# Design review: a minibinder against a cotransporter RCK domain

The target is the RCK C-terminal domain of sodium/sulfate cotransporter 1 from Chlamydomonas reinhardtii. The starting design, a 67-residue minibinder, pairs its first strand with a target strand and lays its first helix across the adjoining sheet.

Target sequence: LPGNSSRYAKDLLLAVRVLPSSSVVKKKLKDSGLLQQNGFDVTAIYRNGQLIKISDPSIVLDGGDILYVSGELDVVEFVGEEYGL

Starting design: DFEWANKIAKVQDKNGLENFYLFRAELDDEPGKTALLRLYDRDGNEIVAVEVDLDTLEILSEKRFPR

Binder strand 1 runs along target K10 to R17, while the helix covers target L13, Y46, L51 and Y68. The loop after strand 1 and the next strands meet target R7 and Y8. All structures are predictions, and every outcome is computed from them rather than measured.

Each mutant is compared with the parent sequence, the best design up to that point. Residues belong to the binder unless labelled as the target's.

## Strand 1 and its surroundings

N6E/Y21H changes a helix residue that grazes target L51 and a strand tyrosine resting on target V16 and L85. The pair is predicted to be strongly beneficial and becomes the parent sequence. H21 keeps the hydrogen bonds to the backbone of target R17 and L85, and now lies against target V16 and L19. The smaller ring may fit better, though its effect cannot be separated from that of E6.

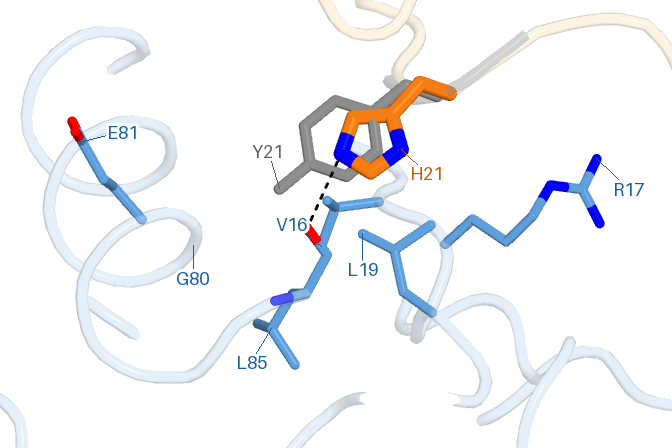
Y21H beside target V16, R17, L19 and L85, with the old side chain gray, the new one orange and target residues blue. In every panel, a dashed line is a polar contact in that particular model; the discussion ignores those that don't recur across predictions.

D29Y/L36M alters a loop residue backbone-bonded to target R7 and a strand 2 leucine touching target Y8. The calculation disfavors it. Y29 turns to target S6 and K10 while M36 loses steady contact, suggesting that the new partners do not make up for the old.

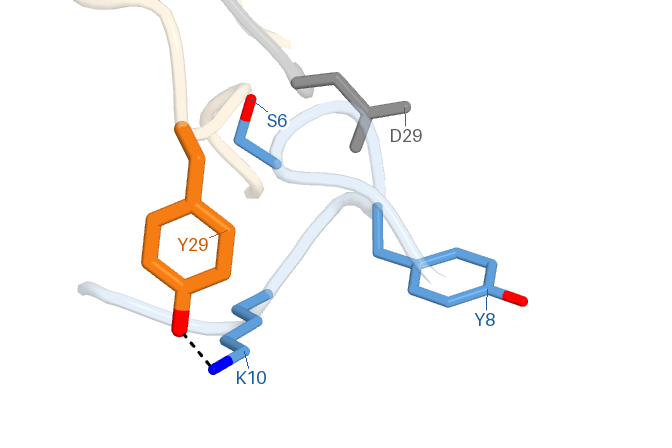
D29Y near target S6, Y8 and K10, with the old binder laid onto the new pose.

A9V/F23M enlarges a helix alanine facing target Y46, L51 and Y68, and replaces a strand phenylalanine lying on target A15 and Y68. It is predicted to be neutral, so the parent sequence stays. V9 keeps the same neighbors, and M23 still pairs with target A15, so the ring appears dispensable.

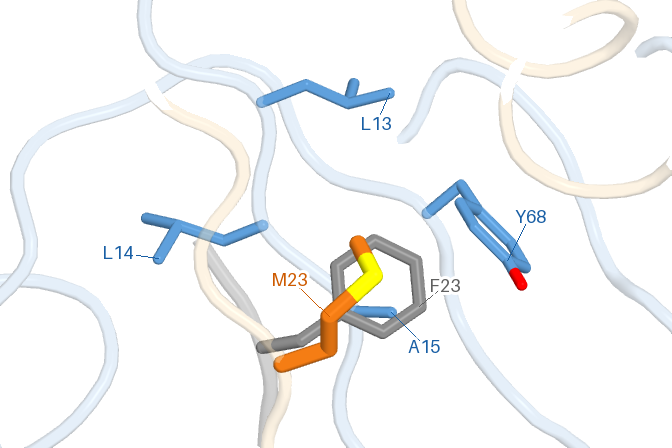
F23M beside target A15 and Y68.

A5V/A9V/H21N/L36R changes both helix alanines over target Y68, the histidine on target V16 and L19, and the leucine on target Y8. This mutant is computed to be highly unfavorable. V5 gains contacts, but N21 retains only its backbone pairing, and R36 approaches the positive target K10. Lost ring packing and charge repulsion are both plausible causes.

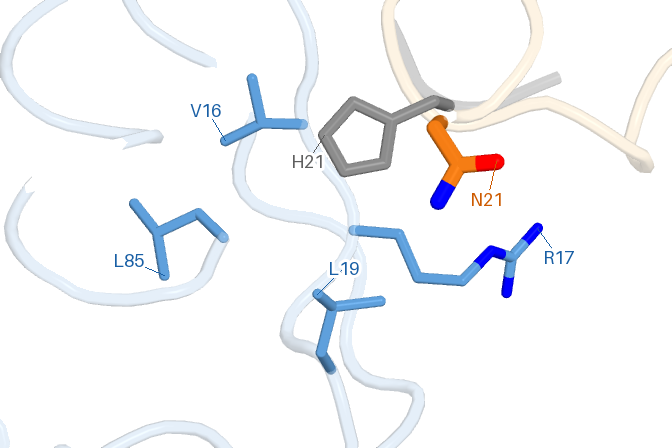
H21N among target V16, R17, L19 and L85.

L27D/D28P edits the end of strand 1, where L27 pairs with the backbone of target K10 and D28 forms a salt bridge with target R7. It is predicted to be harmful. Both interactions vanish, and D27 sits beside target D11, which probably repels it.

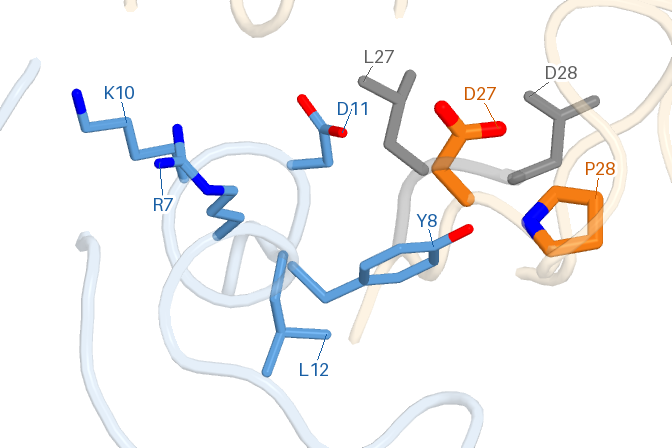
L27D/D28P near target R7, Y8, K10 and D11.

## The helix face and the strand beside it

F2D/Q12Y/D13L/K63F replaces F2, which covers target A44, L51 and K53, and Q12, which hydrogen-bonds to target Y68. D13 skims target Y46, and K63 in strand 4 touches target L1. By the model, the mutant is far less likely to bind. D2 forms a salt bridge with target K53, but the position 12 hydrogen bond is lost and the binder shifts. The new charge pair apparently cannot offset the disturbed helix packing.

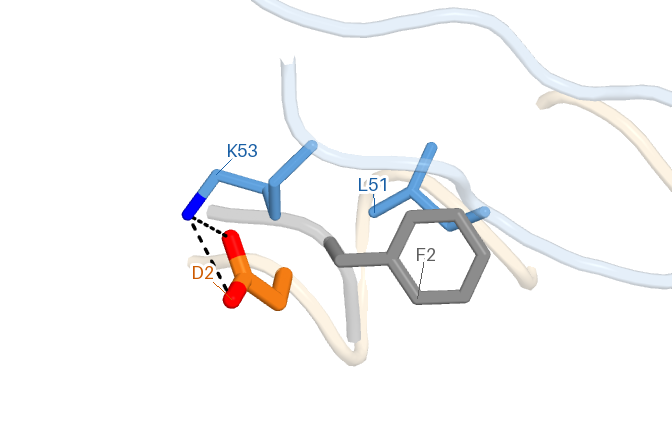
F2D beside target L51 and K53, with the old binder superimposed on the new pose.

H21Y/R24E restores tyrosine beside target V16 and reverses the charge of R24, which bridges to target D11 and leans on target L14 and L73. The result is computed to be unfavorable. Y21 stays well engaged, but E24 keeps only target L14. The lost salt bridge is a likely cost, and the tyrosine may contribute.

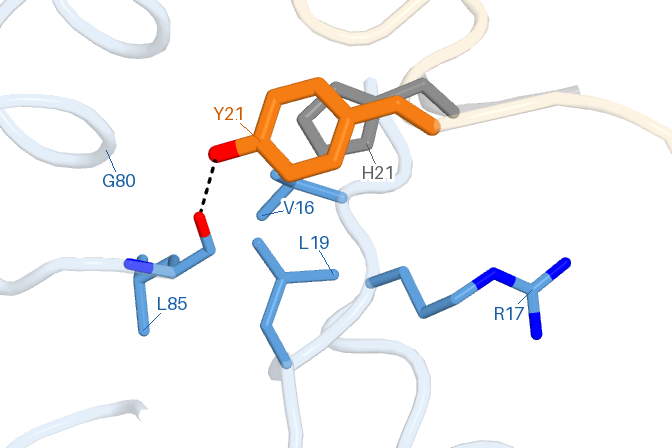
H21Y among target V16, R17, L19 and L85.

A5I/Q12E/L22F/F23V changes A5, Q12 and F23 around target Y68, along with L22 on target V16 and L73. It is predicted to be severely deleterious. The binder moves, F22 reaches target V76 and E77, and V23 keeps only its backbone bond. Redistributing bulk between helix and strand may spoil their joint fit.

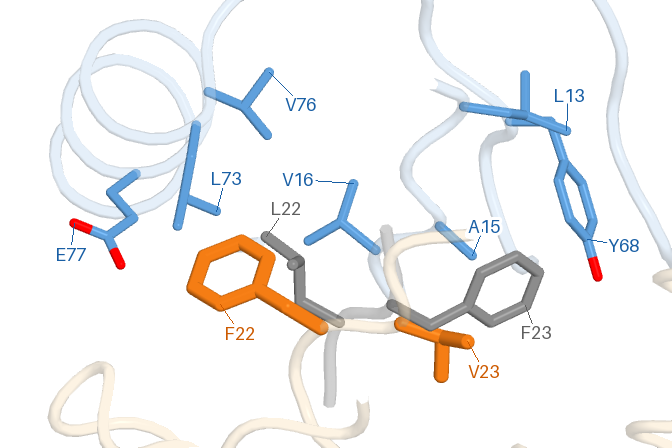
L22F/F23V with target A15, V16, Y68, V76 and E77.

F2Y/A9V adds a hydroxyl to the ring on target A44, L51 and K53, and enlarges the alanine by target Y46. It is predicted to be harmless but is not carried forward. Both positions keep their partners, suggesting room for small additions.

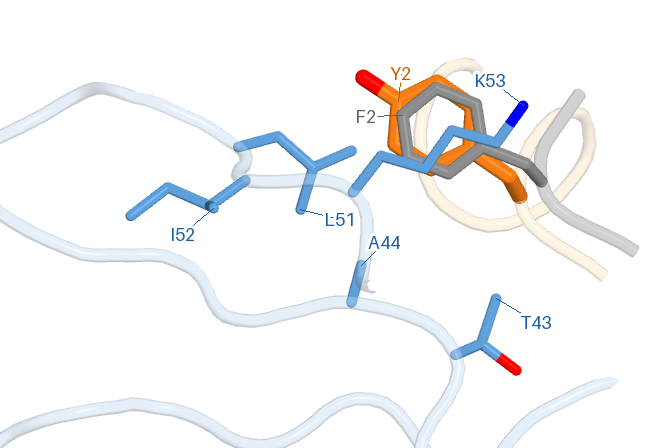
F2Y against target A44, L51 and K53.

Q12Y/F23I replaces the glutamine bonded to target Y68 and the ring on target A15 and Y68. The calculation strongly disfavors it. The model cannot place this binder reliably, so there are no contacts to explain the result.

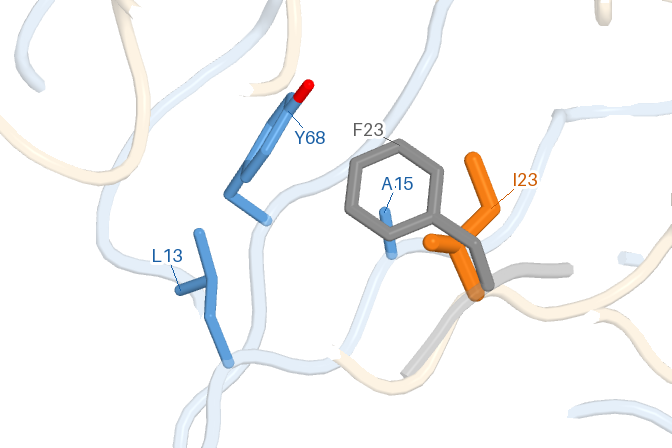
F23I with target L13, A15 and Y68.

F2Y/F23M edits the phenylalanines over target L51 and A15, respectively. The prediction is neutral, and the parent sequence stands. Y2 also reaches target T43, and M23 keeps the old partners, again suggesting that methionine can stand in for the ring.

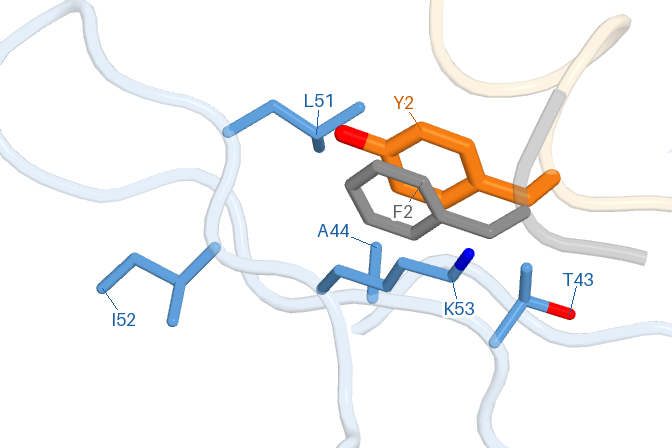
F2Y near target T43, A44, L51 and K53.

## Along the paired strands

L22F/R42M changes the leucine on target V16 and L73 and a loop arginine on target L19. It is predicted to be deleterious. Both new residues keep those partners, so local contacts do not explain the outcome. Farther along, L27 and D28 lose their bonds to target K10 and R7, perhaps because the strand sits differently.

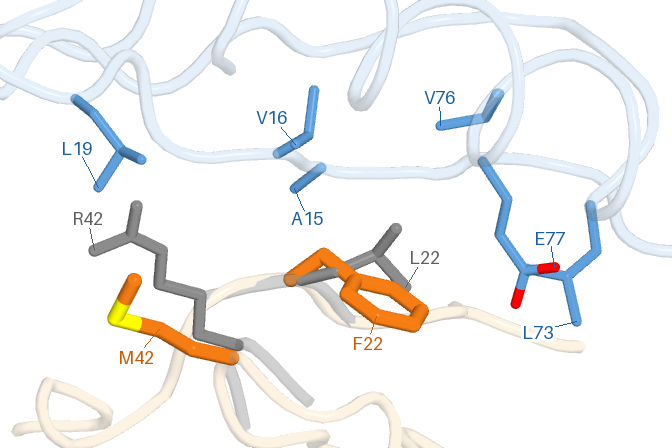
L22F/R42M beside target V16, L19 and L73.

Q12Y/H21Y/L22I/L36Y alters the helix residue bonded to target Y68, both strand residues on target V16, and the leucine on target Y8. The mutant is much less likely to bind, by the model. It docks differently, with I22 paired to target L13 and Y21 against target L73, V76 and E77. The combination seems incompatible with the original strand register.

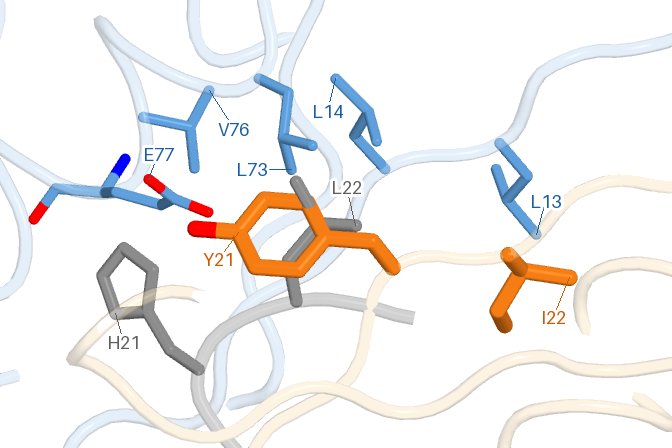
H21Y/L22I near target L13, L73, V76 and E77, with the old binder overlaid on the new pose.

F20T/R24I/E26I/E51V removes a loop ring on target I66, the R24 salt bridge to target D11, an acid near that same aspartate, and the strand 3 glutamate bonded to target R7 and Y8. It is computed to be very unfavorable. The binder slides, I24 pairs with target L13, and V51 makes no stable contact. The lost polar pairs may help set the register.

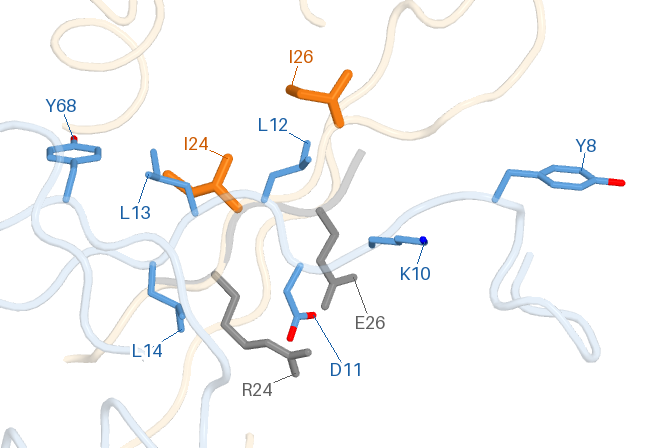
R24I/E26I along target D11, L12, L13 and L14.

## The helix near target Y46

W4Y/A9V/E18D/F23M combines helix edits over target L12 and Y46, a loop edit at a backbone bond to target R17, and the strand edit over target A15. It is predicted to be slightly helpful and becomes the parent sequence. Those contacts persist, and D13 gains a hydrogen bond to target Y46. That bond also appears with the neutral A9V/F23M, so the contacts leave the small gain unexplained.

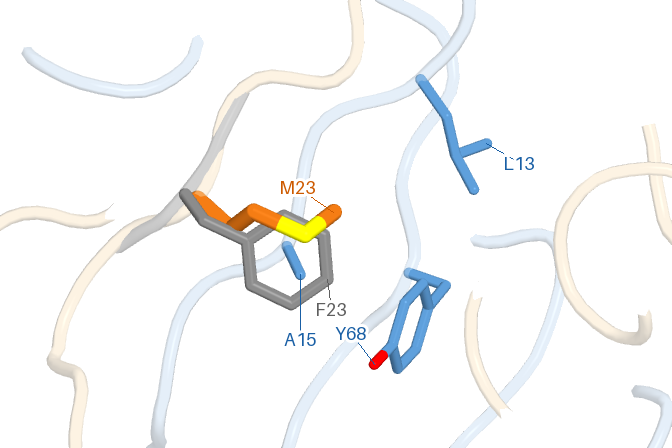
F23M beside target L13, A15 and Y68.

D13E/I47L lengthens the acid bonded to target Y46 and changes a strand 3 residue with no steady target partner. The calculation slightly favors it, and both edits are kept. E13 now rests against the tyrosine as well as bonding to it, while L47 remains unengaged. The extra methylene may help, though it is not tested alone.

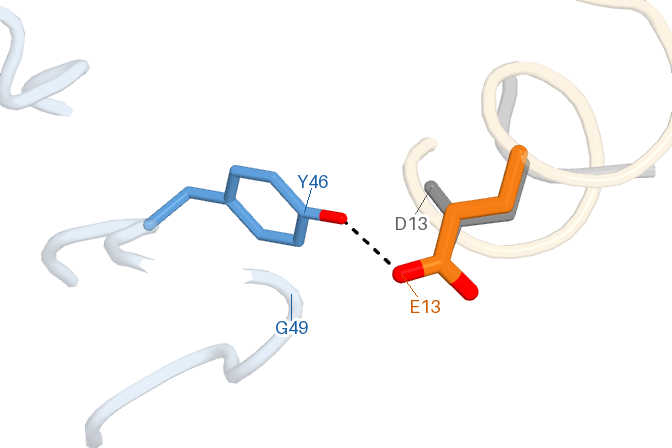
D13E next to target Y46 and G49.

## Around target R7 to D11

V9L/E26R/D28E/A49K changes V9 on target Y46, L51 and Y68, E26 beside target D11, D28 on target R7 and Y8, and strand 3 residue A49 on target P2. It is predicted to be harmful. E28 keeps the salt bridge, but L9 loses target Y68 and K49 leaves target P2. R26 approaches target R7, possibly trading one repulsion for another.

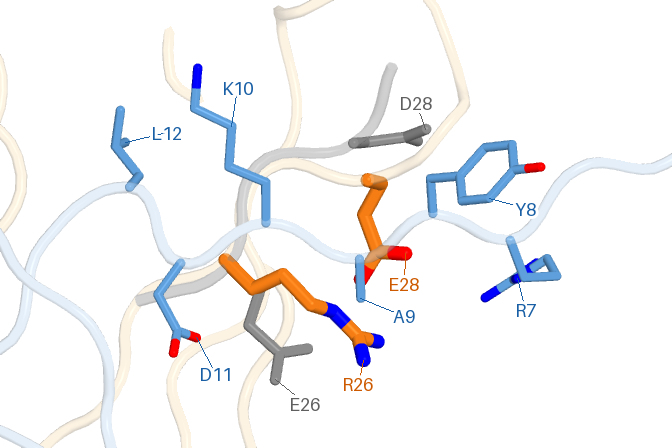
E26R/D28E near target R7, K10 and D11.

H21F/R24N/T34L/L36M replaces the histidine bonded to target L85, the arginine paired with target D11, and two strand 2 residues by target Y8. The calculation disfavors this mutant. All four new side chains make packing contacts, but the histidine's hydrogen bond and the salt bridge are gone. Nonpolar contact seems a poor substitute here.

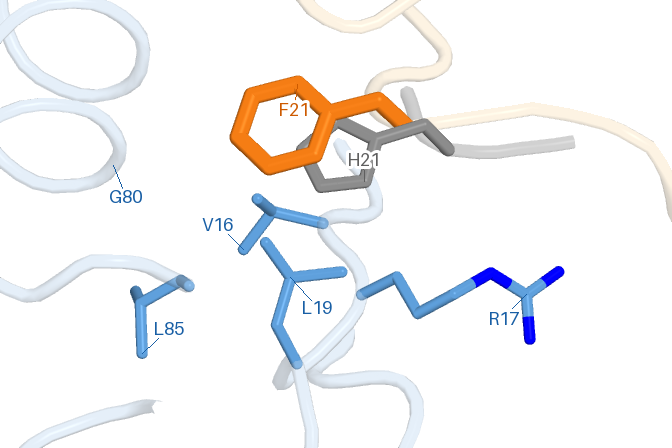
H21F among target V16, G80 and L85.

A5V/E26S/D29E/A35V edits the alanine on target Y68, the acid close to target D11, and residues that brush target R7 and Y8. It is predicted to be beneficial and is carried forward. V5 adds contact with target L51, and S26 hydrogen-bonds to target D11, while E29 and V35 stay peripheral. Relieved repulsion and fuller helix packing are likely reasons, though neither is isolated.

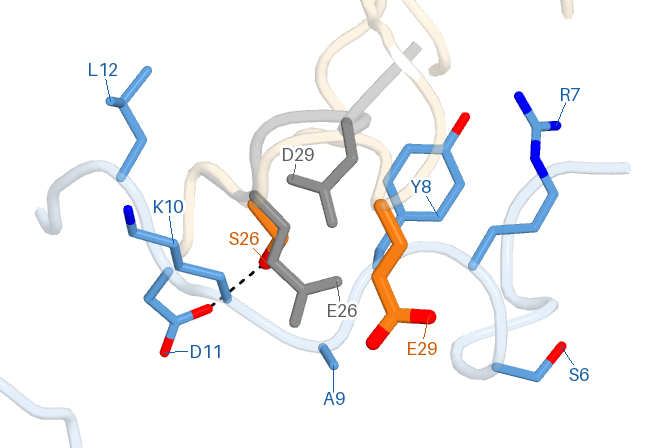
E26S/D29E near target R7, Y8 and D11.

## The whole interface

That mutant is the best design overall and, by the model, is far more likely to bind than the start. It carries W4Y/A5V/N6E/A9V/D13E/E18D/Y21H/F23M/E26S/D29E/A35V/I47L.

Final design: DFEYVEKIVKVQEKNGLDNFHLMRASLDEEPGKTVLLRLYDRDGNELVAVEVDLDTLEILSEKRFPR

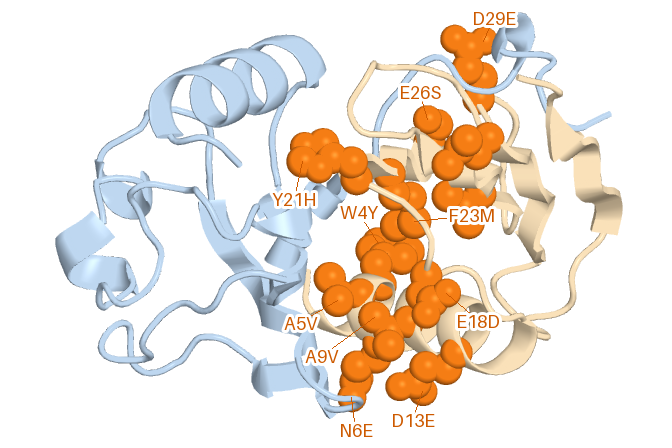
The final complex, with the target pale blue, the binder pale orange and side chains that differ from the start as orange spheres.

The predictions favor a strand paired in register with target K10 to R17, although grouped edits make each side-chain preference an inference. They favor histidine at 21, leucine at 22, methionine or phenylalanine at 23, and arginine at 24 with a small neutral hydrogen-bonder at 26 to meet target D11. Acids at 28 and 51 suit target R7, and leucine at 36 suits target Y8.

On the helix, they favor an aromatic at 2, valines at 5 and 9, glutamine at 12 for target Y68, and glutamate at 13 for target Y46. The features to avoid, each seen in disfavored combinations, are tyrosine at 12, phenylalanine at 22, beta-branched residues at 22 to 24, broken salt bridges, and like charges beside target R7, K10 or D11.